# Designing a minibinder against a Ner DNA-binding protein

The target is a Ner winged helix-turn-helix DNA-binding domain-containing protein from Gammaproteobacteria.

Target sequence: MKSDWHPADIVAAVRKTGISLSELSRRSGLSSATLQNAIHRRYPKGQRLIAEHIGVHPSEIWPSRYEGKIQK

Starting minibinder, 75 residues: SKLKRELKKLSPEELKKLAKIVIKEFGERAKGSPEEQDVLNEIENPESDSDLRDTIEYAGSFFGDDSIEEAIKLL

Predicted complex (target, then binder):
Amino acid sequence: MKSDWHPADIVAAVRKTGISLSELSRRSGLSSATLQNAIHRRYPKGQRLIAEHIGVHPSEIWPSRYEGKIQK
Amino acid sequence: SKLKRELKKLSPEELKKLAKIVIKEFGERAKGSPEEQDVLNEIENPESDSDLRDTIEYAGSFFGDDSIEEAIKLL
């Protein structure tokens, strides 16, 4: 029954760790814009990278993208 | 989406073959777009078959679902 996080909340969660989403993207070996695509699109590598950085499972951030995989 | 449903039908071997076709068909175009290059790099070196399926679907947002569906017909 959880809703996807608001994009602003995702960006804020990353910033609270001390770096921007663009910086996280570059540190991951990706272009600076790539992880922003994962906020709005189903991009599994980007979703995992963001979630791991925040310290949660991607299904907590995007339940709708994992609905078929999360439901029993 | 139609592309998601078509990709679900593919075996791991078919997904790997499709990945090669996608890289071949869209590789030149992606040279001018770092984001497209990132998606093709992930398609070339996926962490799992499930990731490959989802990443090819994501590629539809760059190259067009219809273009990927045409590539599926080449299997």

The site on the target spans helical residues Ala33, Thr34, Asn37, Pro44, Lys45 and Arg48, and loop residues Leu30, Ser31, Arg41, Arg42 and Tyr43. All structures and binding changes here are computed predictions, not measurements. Each variant is built on the best binder so far, called the reference.

## Helix 4 and its neighbours

The first variant is Thr55Leu/Tyr58Ser/Ser61Asp, all in binder helix 4. The starting design cannot be placed reliably on the target, so the old residues have no assignable contacts. With these substitutions, the binder is predicted to underperform the start. Its placement is also uncertain, leaving no contacts to explain the loss.

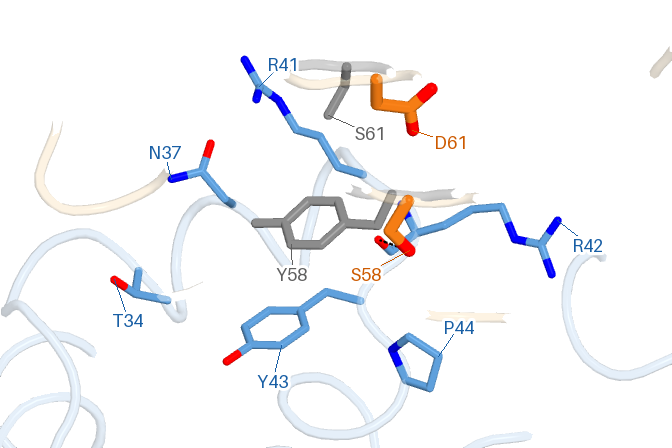
Tyr58Ser and Ser61Asp near target Asn37, Arg41 and Tyr43, with old side chains gray, new ones orange and target residues blue. These views use one predicted model apiece and draw its polar contacts as dashes; only those that persist from model to model count as bonds in the text.

Lys4Arg/Pro34Gly changes helices 1 and 3, again with no known contacts beforehand. Benchmarked against the start, it ranks higher for predicted binding and becomes the reference. Arg4 rests against target Arg42 despite their like charges, and Gly34 grazes target Ser31. Removing proline may let helix 3 settle against the target, but neither substitution is tested alone.

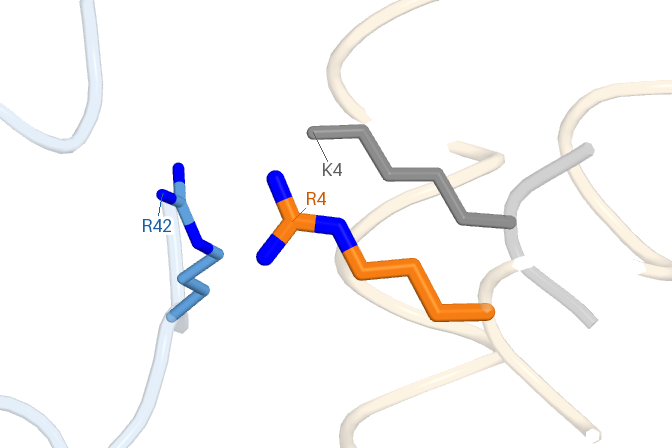
Lys4Arg beside target Arg42.

Glu35Phe/Asp54Asn removes two acids. Glu35 touches target Ala33 and hydrogen-bonds to Asn37, while Asp54 lies against target Pro44 and forms a salt bridge with Lys69. Relative to the reference, the pair makes a far poorer predicted binder. No dependable binding mode remains, and either lost polar contact could be responsible.

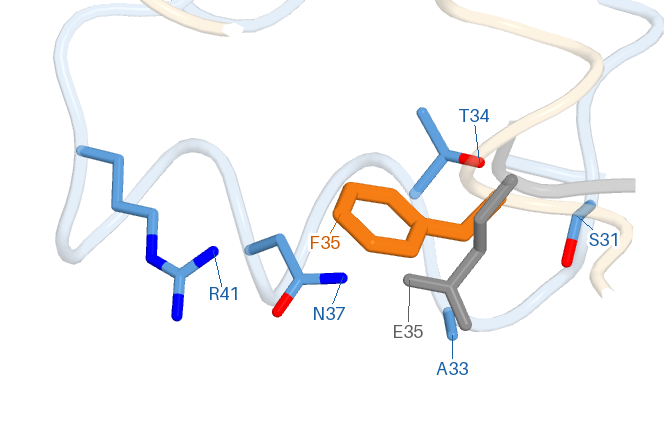
Glu35Phe near target Ala33, Thr34 and Asn37.

Ser61Glu/Phe62Asn replaces a serine lying against target Arg41 and a phenylalanine just reaching target Asn37. Computed affinity turns out lower. Glu61 gains a salt bridge with Arg41, which Asn62 only brushes, but the binder loses packing against target Ala33, Thr34 and Arg48. The new charge pair apparently cannot cover those losses.

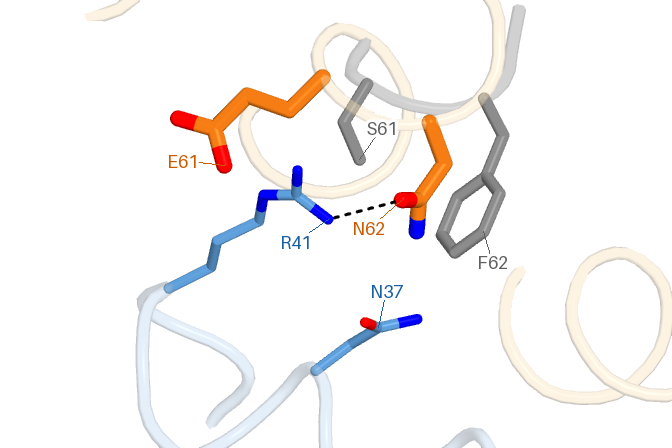
Ser61Glu/Phe62Asn with target Asn37 and Arg41.

## The acidic face of helices 3 and 4

Glu35Pro/Gly60Ala changes the glutamate at target Ala33 and Asn37, plus a glycine with no lasting target contact. With both in place, the modelled binder appears to match the reference, which stays. Pro35 sits against target Ser31 and Ala33, and binder Glu42 gains packing and a hydrogen bond with target Tyr43, perhaps offsetting the lost bond to Asn37.

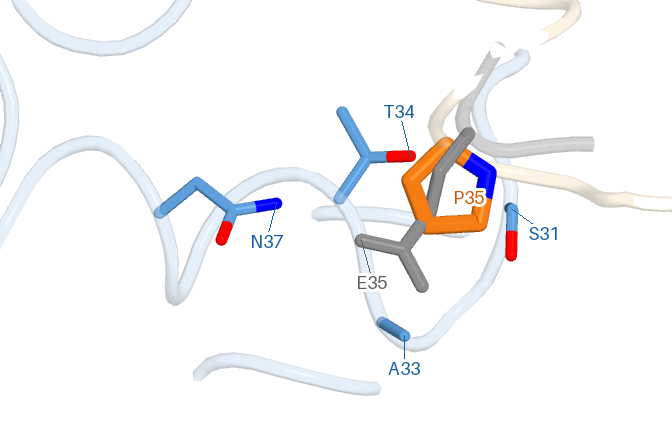
Glu35Pro near target Ser31, Ala33 and Asn37.

Glu42Gln/Asp54Asn neutralizes Glu42, which touches target Lys45, and Asp54, the partner of target Pro44 and Lys69. Against the reference, it ranks far lower for predicted binding and has no reliable placement. Since the amides are about the size of the acids, lost charge against this basic surface is the likely cause.

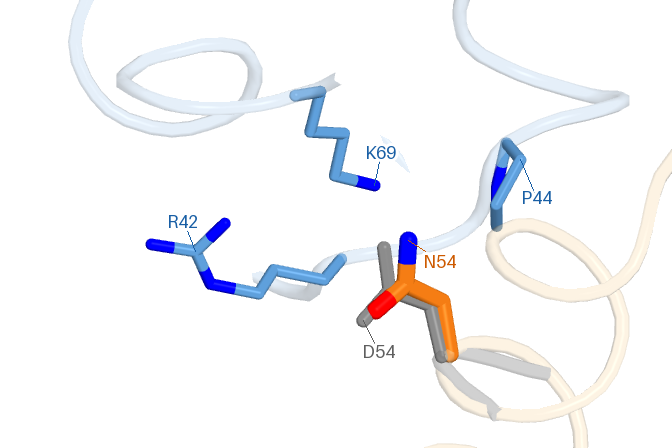
Asp54Asn, laid onto the reference pose, near target Arg42, Pro44 and Lys69.

Arg4Trp/Glu42Thr/Asp51Phe alters residues touching target Arg42, Lys45 and Pro44, respectively. Asp51 also pairs with target Arg48. These substitutions make the design a much poorer binder in the prediction, with its position unresolved. Lost acids, added bulk or both may be to blame.

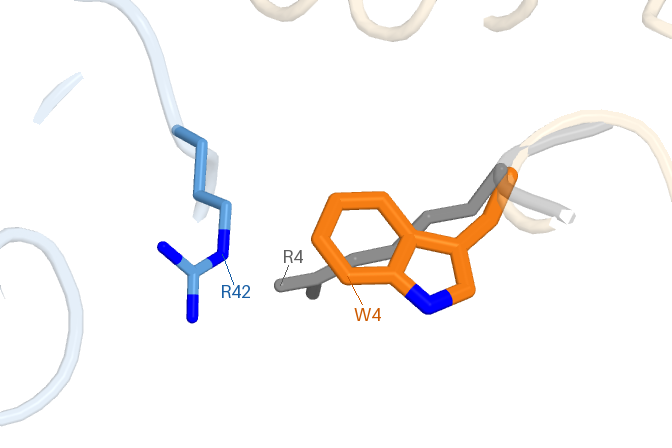
Arg4Trp, overlaid on the reference pose, beside target Arg42.

In Asp38Asn/Tyr58Gly/Ser61Gln, the old aspartate touches target Leu30 and hydrogen-bonds to Thr34 and the Ser31 backbone. Tyr58 lies against target Asn37, Arg41 and Tyr43, and Ser61 against Arg41. Predicted affinity comes out far lower, without a trustworthy complex. Glycine probably leaves a gap and weakens helix 4, though its effect cannot be separated from the others.

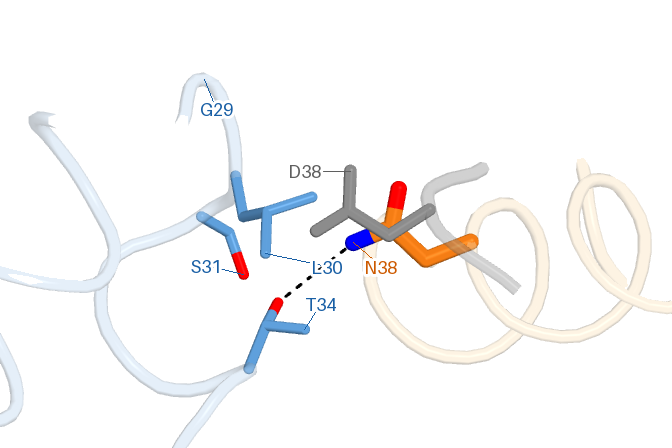
Asp38Asn with target Leu30, Ser31 and Thr34.

## Around target Asn37, Arg41 and Tyr43

Tyr58Leu replaces the ring that contacts these three target residues and hydrogen-bonds to Asn37. With leucine in place, the binder is predicted to outbind the reference by a wide margin, and it becomes the new reference. Leu58 keeps all three packing partners without the hydrogen bond. Binder Asp54 now packs against target Arg42 and binder Phe62 against target Asn37, while binder Glu47 loses its packing on target Arg48. A smaller hydrophobic side chain plausibly lets helix 4 sit closer.

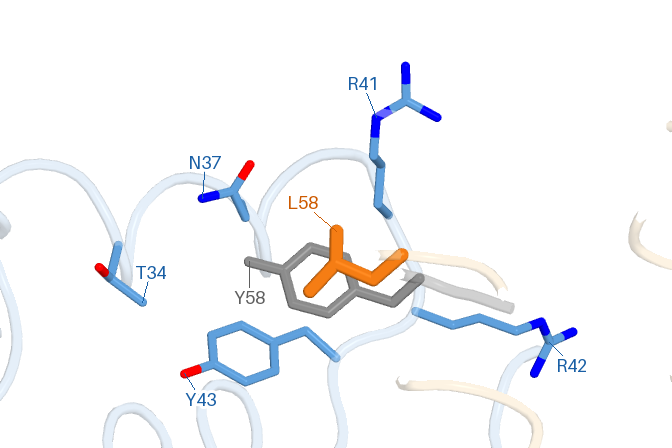
Tyr58Leu among target Asn37, Arg41 and Tyr43.

Arg4Phe/Asp38Met/Asp54Leu makes three charged positions hydrophobic. Arg4 touches target Arg42, Asp38 engages target Leu30, Ser31 and Thr34, and Asp54 meets target Arg42 and Pro44. The variant ranks far below the reference for modelled binding and finds no convincing orientation. Greasy side chains presumably cannot replace the aspartates' charge and hydrogen bonding.

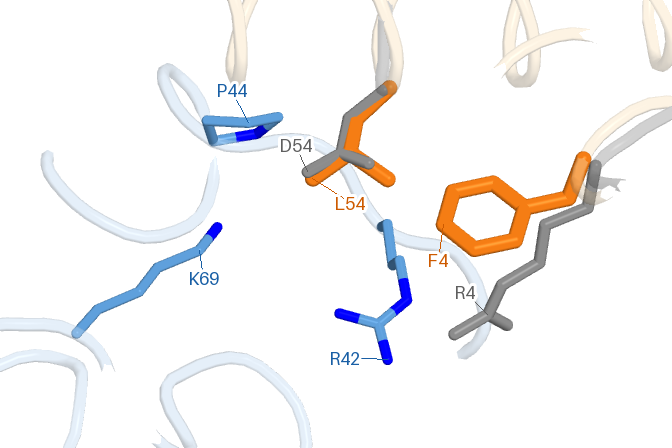
Asp54Leu and Arg4Phe, laid onto the reference pose, near target Arg42 and Pro44.

Glu35Arg/Glu42Leu/Asp54Ala replaces the acids facing target Ala33 and Asn37, Lys45, and Arg42 and Pro44, respectively. The result is a far poorer predicted binder, with no reliable contacts to inspect. Removing three negative charges and adding a positive one likely suits this basic site badly.

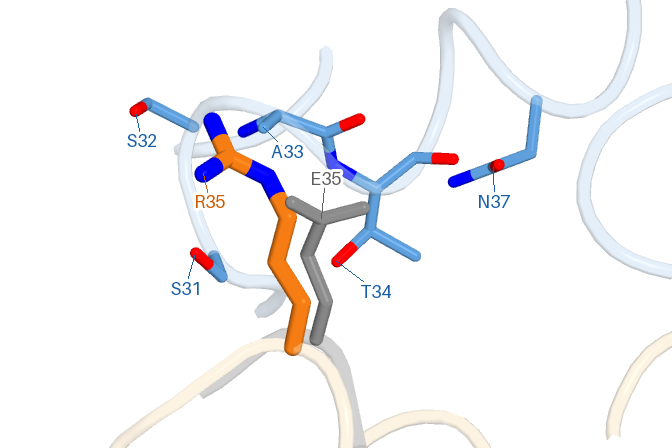
Glu35Arg, overlaid on the reference pose, near target Ala33 and Asn37.

Phe62Arg swaps out the ring resting on target Asn37. Expected affinity turns out far lower. Arg62 makes no persistent target contact, so lost packing is a likely cause, possibly compounded by putting a cation near a basic surface.

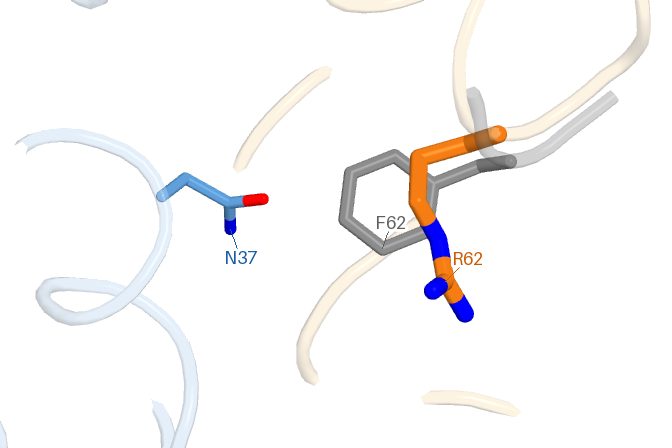
Phe62Arg beside target Asn37.

Asp38Phe/Leu58Thr changes the aspartate bonded to target Ser31 and Thr34, and the leucine against target Asn37, Arg41 and Tyr43. With both in place, the modelled binder falls far short of the reference and cannot be positioned with confidence. Phenylalanine cannot make those hydrogen bonds, and threonine is shorter and more polar than leucine, so both may contribute.

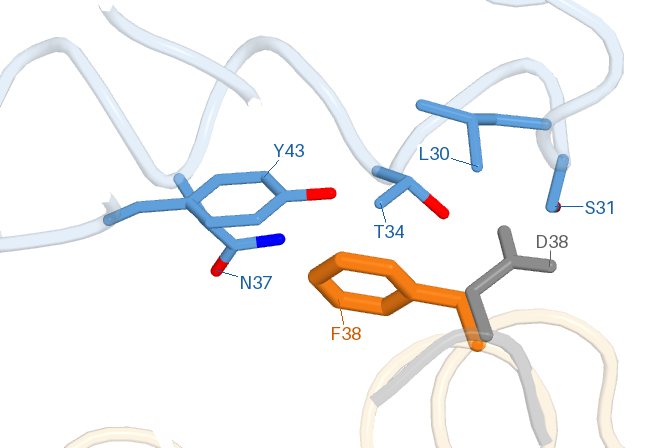
Asp38Phe, laid onto the reference pose, near target Leu30, Ser31 and Thr34.

Glu35Gln/Phe62Tyr alters two partners of target Asn37, one hydrogen-bonding and one packing. Benchmarked against the reference, it ranks far lower for predicted binding. Gln35 still touches target Ala33 but loses the bond to Asn37, while Tyr62 keeps its packing and gains a bond to Asn37. The new bond seems a poor trade, whether because the charge is missed or the hydroxyl is costly to bury.

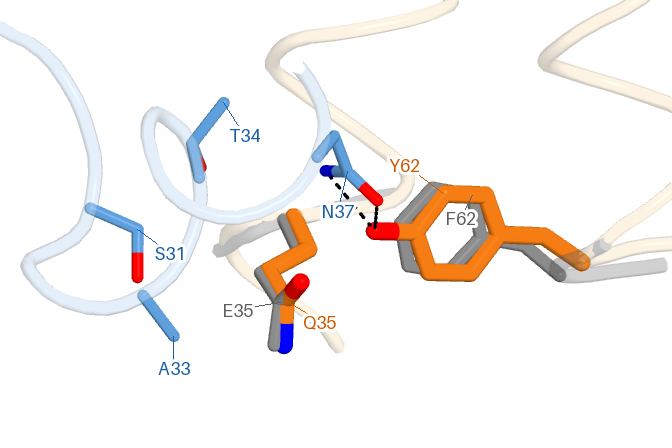
Glu35Gln/Phe62Tyr with target Ala33 and Asn37.

Leu58Ile reshapes the side chain lying against target Asn37, Arg41 and Tyr43. Relative to the reference, it makes a far poorer predicted binder, with no dependable placement. The two residues are isomers, which points to shape: branching next to the backbone may fit this spot, or the helix, less well.

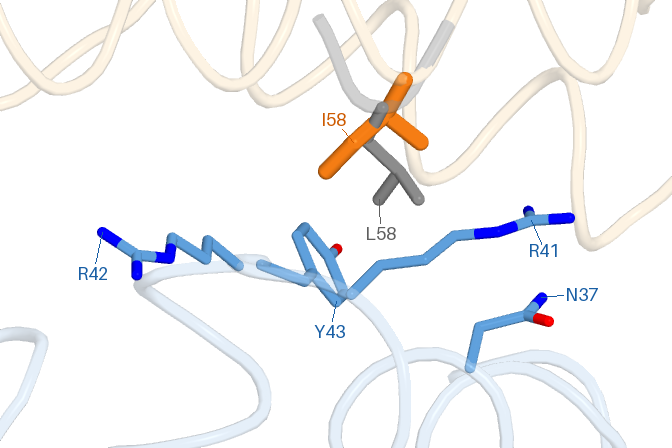
Leu58Ile among target Asn37, Arg41 and Tyr43.

Glu35Leu changes only the glutamate that touches target Ala33 and bonds to Asn37. Computed affinity is lower. Leu35 gives up both contacts and leans on target Thr34 instead. As the proline variant held level without that hydrogen bond, the bond looks useful but replaceable.

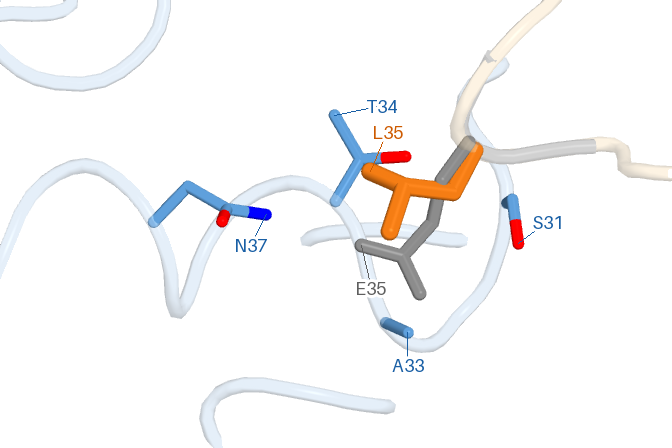
Glu35Leu near target Ala33, Thr34 and Asn37.

Leu58Val shortens the residue spanning target Asn37, Arg41 and Tyr43. With valine there, the binder is predicted to underperform the reference badly. Val58 keeps Arg41 and Tyr43 but no longer reaches Asn37, and binder Asp54 comes off target Arg42. New salt bridges from binder Asp51 and Asp54 to target Arg65 do not rescue it. Like isoleucine and threonine, valine is beta-branched, strengthening the case for shape.

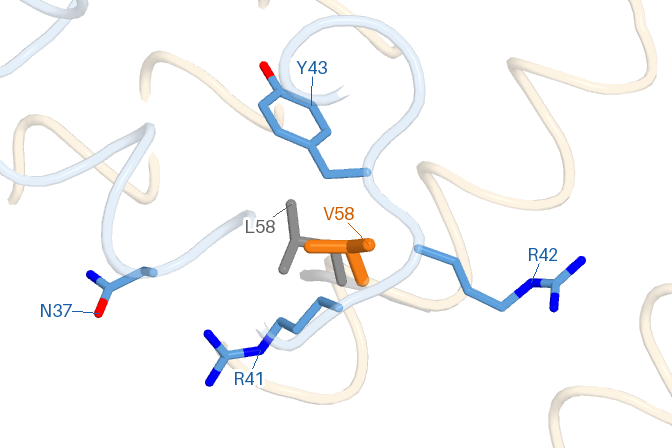
Leu58Val with target Asn37, Arg41, Arg42 and Tyr43.

Pro12Ile/Val39Ile/Ser61Gln changes two residues without stable target contacts and the serine against target Arg41. This variant ranks higher for predicted binding and becomes the reference. Ile39 reaches target Tyr43, Gln61 stays on Arg41, and Ile12 still has no regular partner. Binder Asp38 adds a hydrogen bond to target Ser31, while target Lys45 gains a salt bridge from binder Glu42 and packing from Glu47. Binder Ser50 loses its bond to target Lys69. Helix 3 may be seated better, but no single substitution can take the credit.

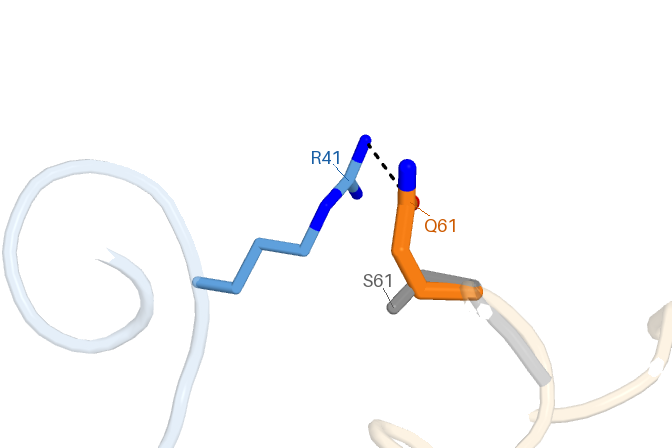
Ser61Gln beside target Arg41.

Gly34Pro/Leu58Phe/Gln61Ser replaces a glycine whose backbone bonds to target Ser31, the leucine at target Asn37, Arg41 and Tyr43, and the glutamine on Arg41. Predicted affinity ends up far lower. Phe58 keeps the same partners and Ser61 hydrogen-bonds to Arg41, but Pro34 only skims Ser31, and binder Glu35 loses its bond to target Asn37. Proline's constrained backbone, renewed aromatic bulk at position 58, or both could explain the drop.

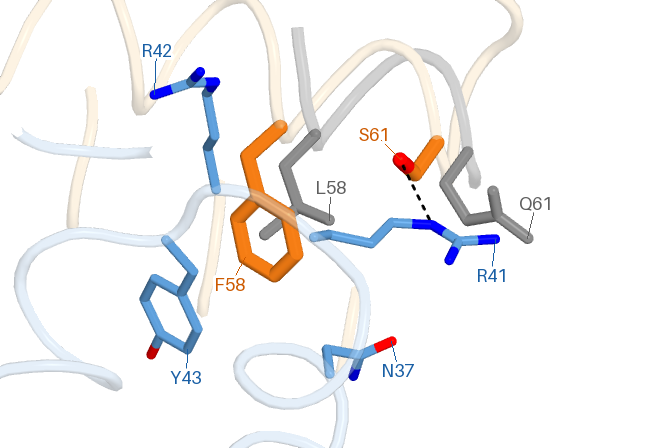
Leu58Phe and Gln61Ser near target Asn37, Arg41 and Tyr43.

## The whole interface

The best design carries Lys4Arg/Pro12Ile/Pro34Gly/Val39Ile/Tyr58Leu/Ser61Gln. It ranks far above the start for predicted binding, and its interface is modelled with confidence.

Final sequence: SKLRRELKKLSIEELKKLAKIVIKEFGERAKGSGEEQDILNEIENPESDSDLRDTIELAGQFFGDDSIEEAIKLL

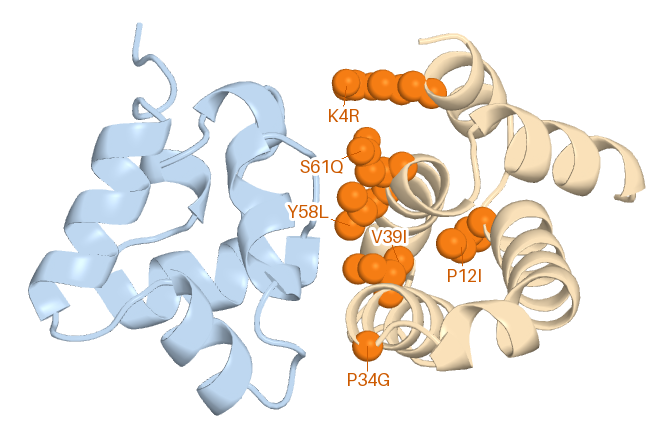
The final complex, with the target pale blue, the binder pale orange and side chains that differ from the start as orange spheres.

The predictions favor a compact hydrophobic contact flanked by acids. The clearest preferences, from single substitutions, are binder Leu58 against target Asn37, Arg41 and Tyr43, and binder Phe62 and Glu35 at target Asn37. Binder Arg4, Gly34, Ile39 and Gln61 also contact the target, but are supported only in combination.

Grouped substitutions further suggest keeping binder Asp38 for hydrogen bonds to target Ser31 and Thr34, and acids at binder positions 42, 51 and 54 facing target Arg42, Pro44, Lys45 and Arg48. The predictions disfavor beta-branched residues or tyrosine at position 58, arginine at 62, probably proline at 34, and removing several interface acids at once.